Engineer: The target is a WhiB family transcriptional regulator from Streptomyces.

Target sequence: MSTAWMSRARCAEPGVDGELFFPRTEANMRQVAEAREMCLSCPVLALCREWALAQMPSLDGIWGGLTHTERIRRRRQEARTAAQAGPGAGVAA

Starting minibinder: PSPDEAIDAIREALRKLAPSMSEREQKKIEKFLEELKKAKLKSLEDVRKETLKSDAFKNPFNLAIALAVLEELA

Analyst: All structures and outcomes here are computed rather than measured, with each mutation's effect inferred from how a predicted interface scores.

Engineer: What happens with Phe61 to Ile and Ala68 to Glu, both in the binder's fourth helix?

Analyst: The variant ranks better and becomes the incumbent. Phe61 lay against the target's Met6, Ser7 and Ala12; the smaller, branched Ile exchanges Ser7 for Ala9 and Cys11. Ala68 touched only the target's Thr3, whereas Glu also reaches Met1, Met6 and Trp51, and hydrogen-bonds to that tryptophan. Either mutation could account for the gain.

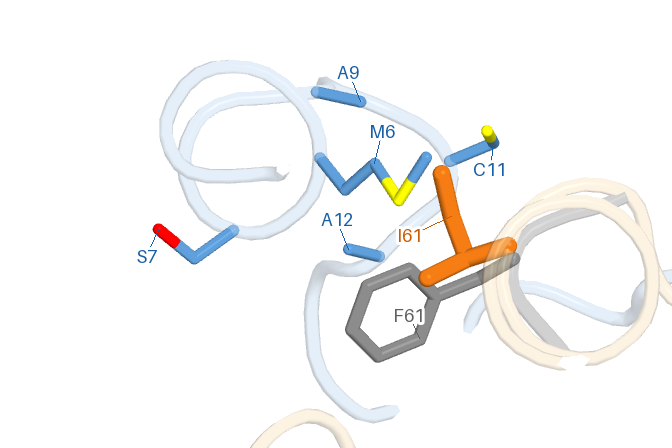
Phe61 to Ile beside target Met6, Ser7, Ala9, Cys11 and Ala12, with the old side chain gray, the new one orange and target residues blue. These views use one predicted model apiece and draw its polar contacts as dashes; the discussion ignores those that don't recur across predictions.

Engineer: Keeping those, what about the binder's Glu68 to Pro?

Analyst: It is far inferior by the score, with no reliable placement on the target. Proline cannot supply Glu's hydrogen bond to the target's Trp51, and it lacks the backbone NH that a helix uses, so it may also distort the fourth helix.

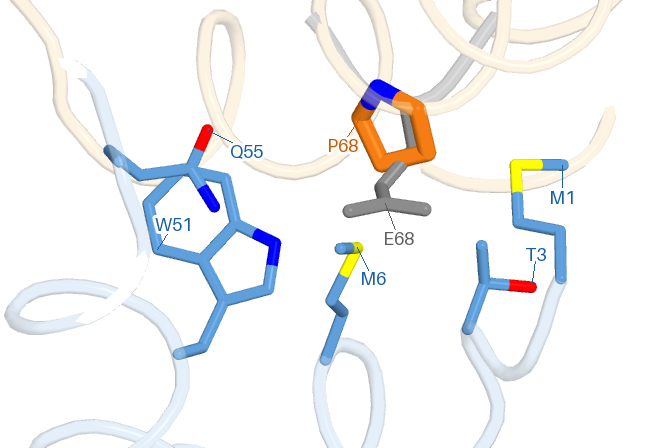
Glu68 to Pro, overlaid on the earlier design's pose, near target Met1, Thr3, Met6, Trp51 and Gln55.

Engineer: And Leu63 to Phe with Glu68 to Gln, in that same helix?

Analyst: The pair ranks much worse, and its binding mode is uncertain. The binder's Leu63 rested on the target's Phe22 and Trp63, where a rigid ring may fit poorly. Gln keeps Glu's length but drops its charge. I can't separate the two effects.

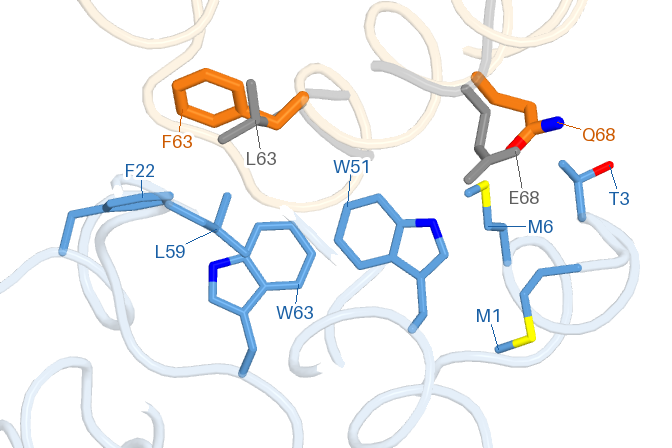
Leu63 to Phe and Glu68 to Gln, with target Met1, Thr3, Met6, Phe22, Trp51, Leu59 and Trp63.

Engineer: Suppose both get shorter: Leu63 to Ala and Glu68 to Asp.

Analyst: That is predicted to impair binding severely, and no dependable pose emerges. Ala would leave the target's Phe22 and Trp63 less covered, while Asp keeps the charge but may fall short of Trp51. Either loss is plausible.

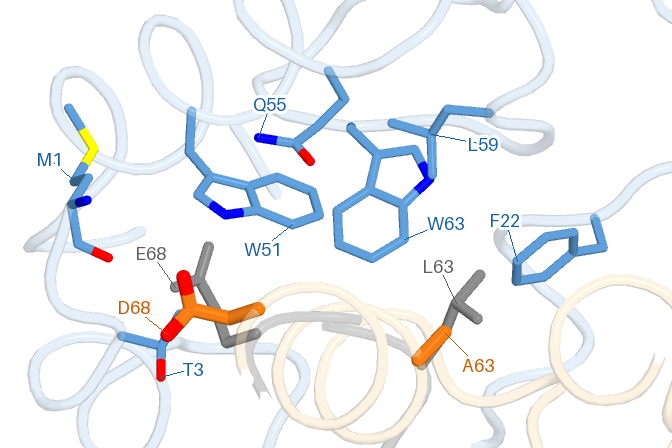
Leu63 to Ala and Glu68 to Asp, with target Met1, Thr3, Phe22, Trp51, Gln55, Leu59 and Trp63.

Engineer: How do Ala64 to Ile and Leu67 to Trp fare, also on the fourth helix?

Analyst: They rank far below the incumbent. Ile64 retains Ala's contacts with the target's Met6, Trp51 and Trp63 and adds Trp5. The new Trp67 stays on Trp51 and adds Met56. However, the binder's Ile61 loses the target's Ala9. The added bulk may prop the helix out of position, so touching more residues need not mean fitting better.

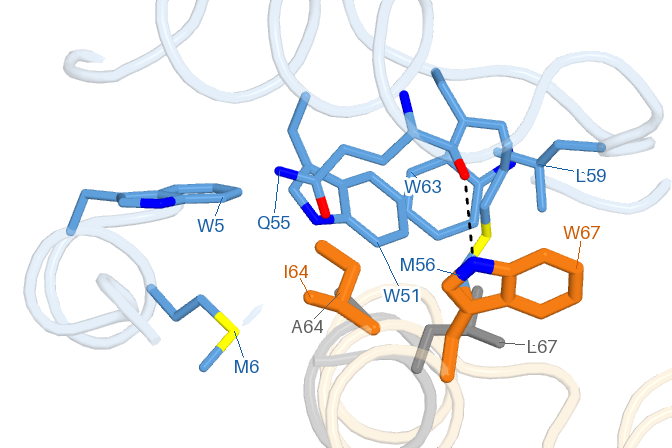
Ala64 to Ile and Leu67 to Trp, among target Trp5, Met6, Trp51, Gln55, Met56, Leu59 and Trp63.

Engineer: What about Asn59 to Asp, in the binder loop before that helix, with Ile61 to Val?

Analyst: By the score this variant is greatly inferior, and the prediction cannot settle on a pose. Asn59 sat against the target's Gly18, between Asp17 and Glu19, so a negative charge might be repelled. Val also trims the side chain that covered the target's Met6, Ala9, Cys11 and Ala12.

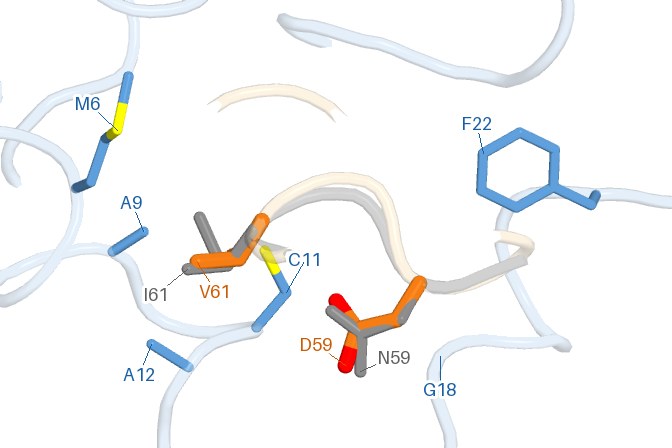
Asn59 to Asp and Ile61 to Val, overlaid on the earlier design's pose, with target Met6, Ala9, Cys11, Ala12, Gly18 and Phe22.

Engineer: What does the binder's Leu63 to Trp do alone?

Analyst: It ranks far worse, leaving no trustworthy docked arrangement. Leucine's place against the target's Phe22 and Trp63 probably cannot accommodate so large a ring system, however attractive aromatic stacking might seem.

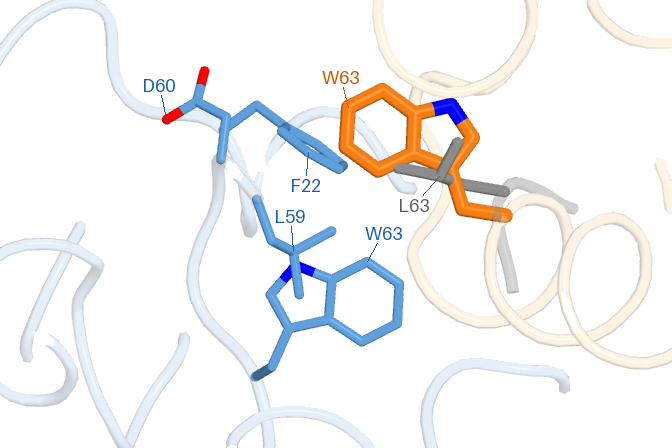
Binder Leu63 to Trp beside target Phe22, Leu59, Asp60 and Trp63.

Engineer: Take Lys58 to Pro in the loop and Ala64 to Pro in the helix.

Analyst: Predicted binding is badly impaired, and the pose is unresolved. Lys58 lay on the target's Phe22 and made a backbone-to-backbone hydrogen bond with Glu19, which proline's constrained backbone could disturb. The other proline could kink the helix where it meets the target's Met6, Trp51 and Trp63.

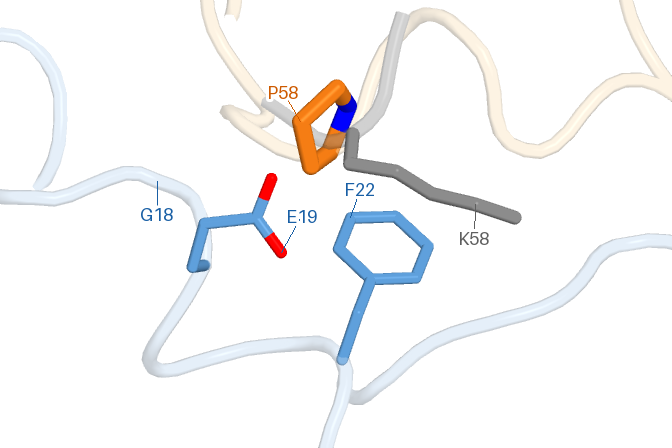
Lys58 to Pro near target Gly18, Glu19 and Phe22.

Engineer: And the loop mutation Asn59 to Leu by itself?

Analyst: It is much inferior by the score, with no convincing pose. Leu is close to Asn in size but cannot hydrogen-bond through its side chain. I infer that the spot by the target's Gly18, where backbone is exposed, suits a polar group better.

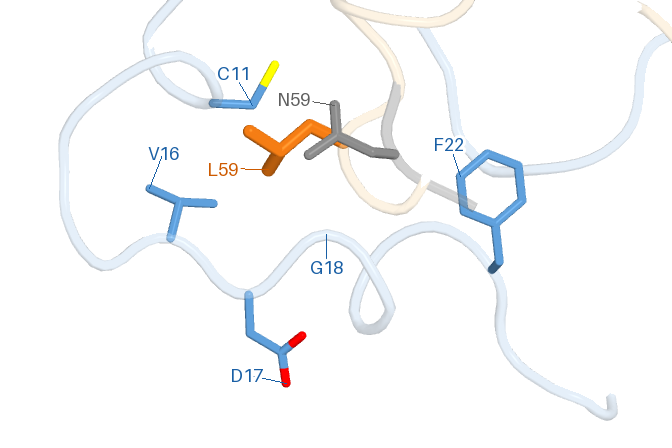
Asn59 to Leu near target Cys11, Val16, Asp17, Gly18 and Phe22.

Engineer: How about Lys58 to Gln together with Asn59 to Asp?

Analyst: This also ranks far worse, and its position on the target is in doubt. Gln could in principle keep the backbone bond to the target's Glu19, but the pair removes a positive charge and adds a negative one beside an acidic stretch. Repulsion would fit both Asp59 variants, though neither isolates it.

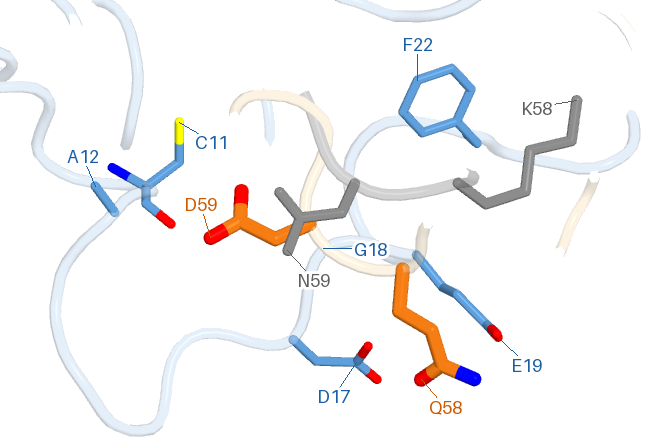
Lys58 to Gln and Asn59 to Asp, overlaid on the earlier design's pose, with target Cys11, Ala12, Asp17, Gly18, Glu19 and Phe22.

Engineer: Back in the fourth helix, what about Leu63 to His?

Analyst: The variant ranks worse, though less drastically than with Trp. His still touches the target's Phe22 and Trp63, so the list of contacts doesn't explain the drop. A flat, polar ring probably suits that nonpolar surface less well than leucine.

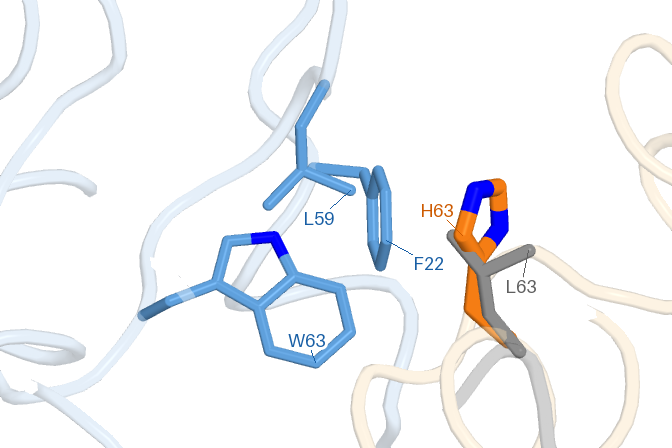
Leu63 to His against target Phe22, Leu59 and Trp63.

Engineer: And Leu63 to Val?

Analyst: It is inferior by the score. Val keeps the target's Trp63 but no longer reaches Phe22. A new hydrogen bond from the binder's Ser20 to the target's Ala12 backbone apparently doesn't compensate. Leucine seems to offer the length, shape and nonpolar character this site favors.

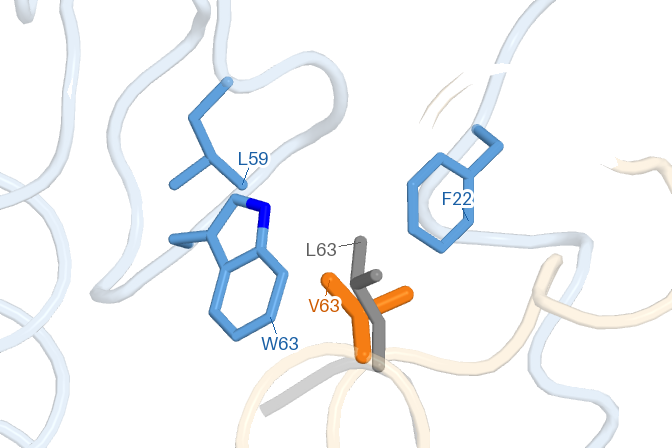
Leu63 to Val with target Phe22, Leu59 and Trp63.

Engineer: What comes of Leu17 to Lys in the binder's first helix, plus Phe57 to Leu in the loop?

Analyst: They are predicted to improve binding, and both enter the incumbent. Leu17 only grazed the target's Thr3, and Phe57 its Phe22; neither replacement holds a consistent contact. Elsewhere, the binder's Pro19 now meets the target's Ala12, and its Leu52 meets the target's Leu59. The benefit may be an indirect reseating, and neither mutation can claim it alone.

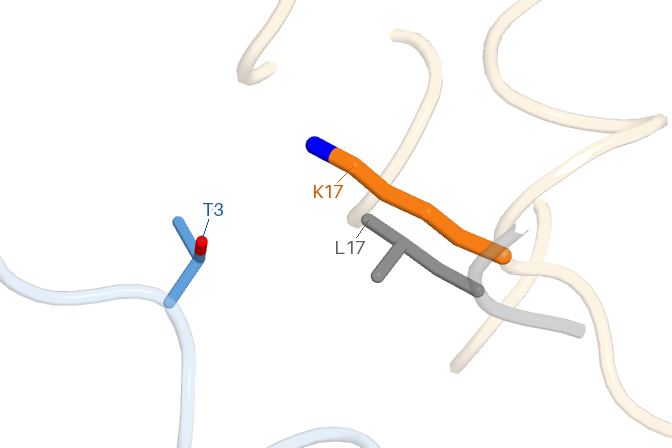
Leu17 to Lys near target Thr3.

Engineer: On that background, what does Asn59 to His do?

Analyst: It ranks better still and is carried forward. His keeps Asn's contact with the target's Gly18, extends to Cys11 and hydrogen-bonds to the Cys11 backbone. A polar side chain able to donate that bond seems well suited here, consistent with the poor showing of Leu and the Asp variants.

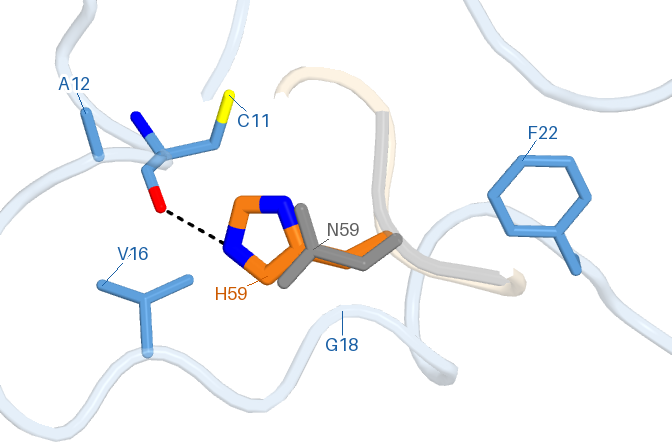
Asn59 to His with target Cys11, Ala12, Val16, Gly18 and Phe22.

Engineer: What about Leu52 to Glu in the third helix, with Leu57 to Phe restoring the original loop residue?

Analyst: The ranking is essentially unchanged, so the incumbent stays. Glu52 gives up Leu's nonpolar contact with the target's Leu59 for a hydrogen bond to Ser58, and Phe57 again just brushes the target's Phe22. The exchange may be even, or the two mutations may offset each other.

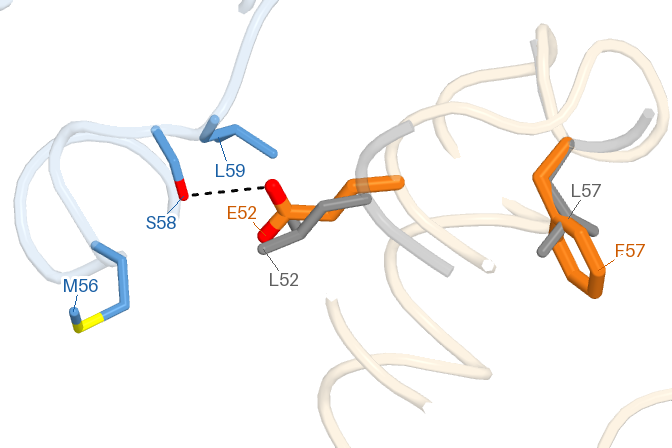
Leu52 to Glu and Leu57 to Phe, with target Met56, Ser58 and Leu59.

Engineer: And Ile61 to Gln with Glu68 to Asp?

Analyst: That variant is far inferior by the score. Gln61 hydrogen-bonds to the target's Met6 backbone and keeps Met6 and Ala12, but loses Ala9 and Cys11. Asp68 touches and hydrogen-bonds to the target's Thr3, giving up Met6 and Trp51 altogether. The new bonds apparently cannot replace the lost packing and the link to Trp51, though each mutation's share is unknown.

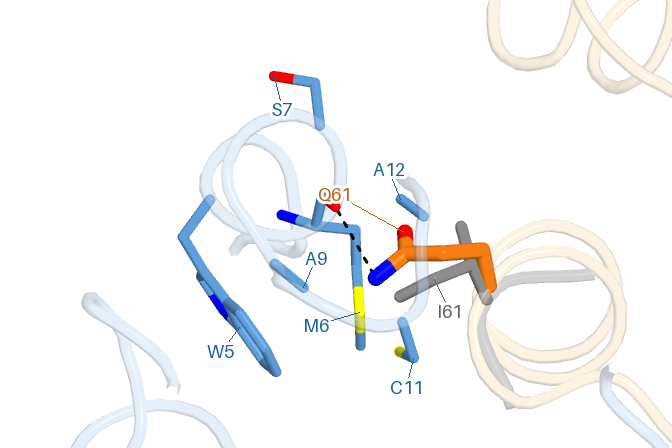
Ile61 to Gln beside target Trp5, Met6, Ser7, Ala9, Cys11 and Ala12.

Engineer: How does Lys16 to Glu, in the first helix, do alongside Leu52 to Glu?

Analyst: It ranks about level with the incumbent and is not kept. Neither Lys nor Glu at binder position 16 has a lasting target contact. Glu52 again swaps the target's Leu59 for a bond to Ser58, which suggests this position tolerates either chemistry.

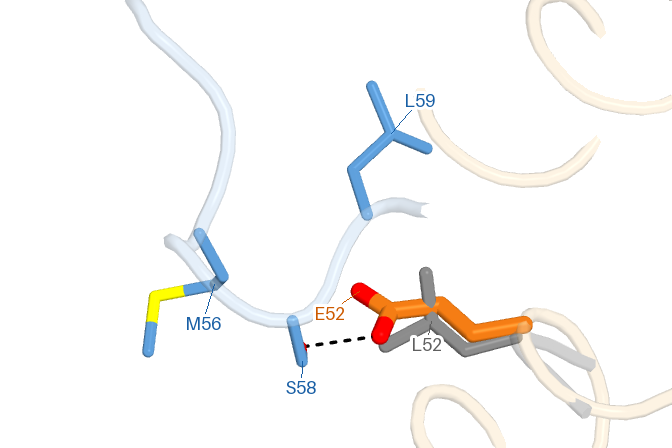
Leu52 to Glu near target Met56, Ser58 and Leu59.

Engineer: Which design comes out on top?

Analyst: The one carrying Leu17 to Lys, Phe57 to Leu, Asn59 to His, Phe61 to Ile and Ala68 to Glu. It ranks far better than the start, and its interface is confidently predicted.

Final sequence: PSPDEAIDAIREALRKKAPSMSEREQKKIEKFLEELKKAKLKSLEDVRKETLKSDALKHPINLAIALEVLEELA

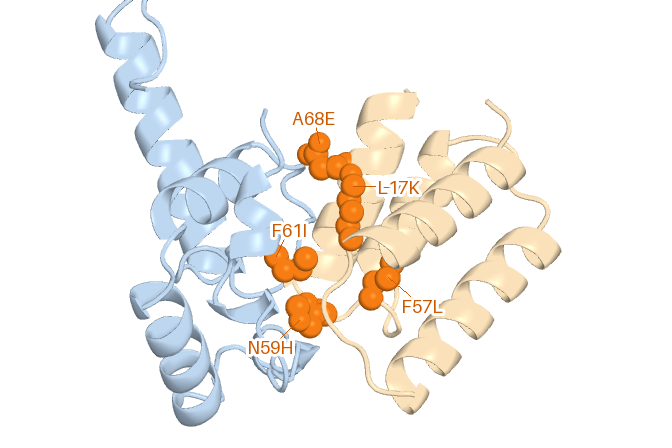
The final complex, with the target pale blue, the binder pale orange and side chains that differ from the start as orange spheres.

Engineer: So what does this target want from a binder?

Analyst: The predictions favor a closely fitted fourth helix and preceding loop. In the loop, Lys58 pairs its backbone with the target's Glu19, and His59 offers a polar ring to the Cys11 backbone. Along the helix, they favor nonpolar side chains of modest size: Ile61 over the target's Met6, Ala9, Cys11 and Ala12, Leu63 across Phe22 and Trp63, a small Ala64 among Met6, Trp51 and Trp63, and Leu67 on Trp51. Position 68 appears to want Glu, long enough to hydrogen-bond to Trp51. The preferences at 58, 61, 64 and 67 rest on paired mutations.

The binder's Pro60 sits among the target's Cys11, Gly18, Phe21, Phe22 and Trp63, while its Lys28 forms a salt bridge with Glu19 and its Arg48 lies on Met56; none of these was varied. Binder positions 16, 52 and 57 look more permissive.

The predictions argue against new prolines in the helix, extra bulk at 64 and 67 together, larger, smaller or polar replacements for Leu63, and Leu at 59. Less certainly, they disfavor Asp at 59 or 68 and trading nonpolar coverage at 61 for a hydrogen bond.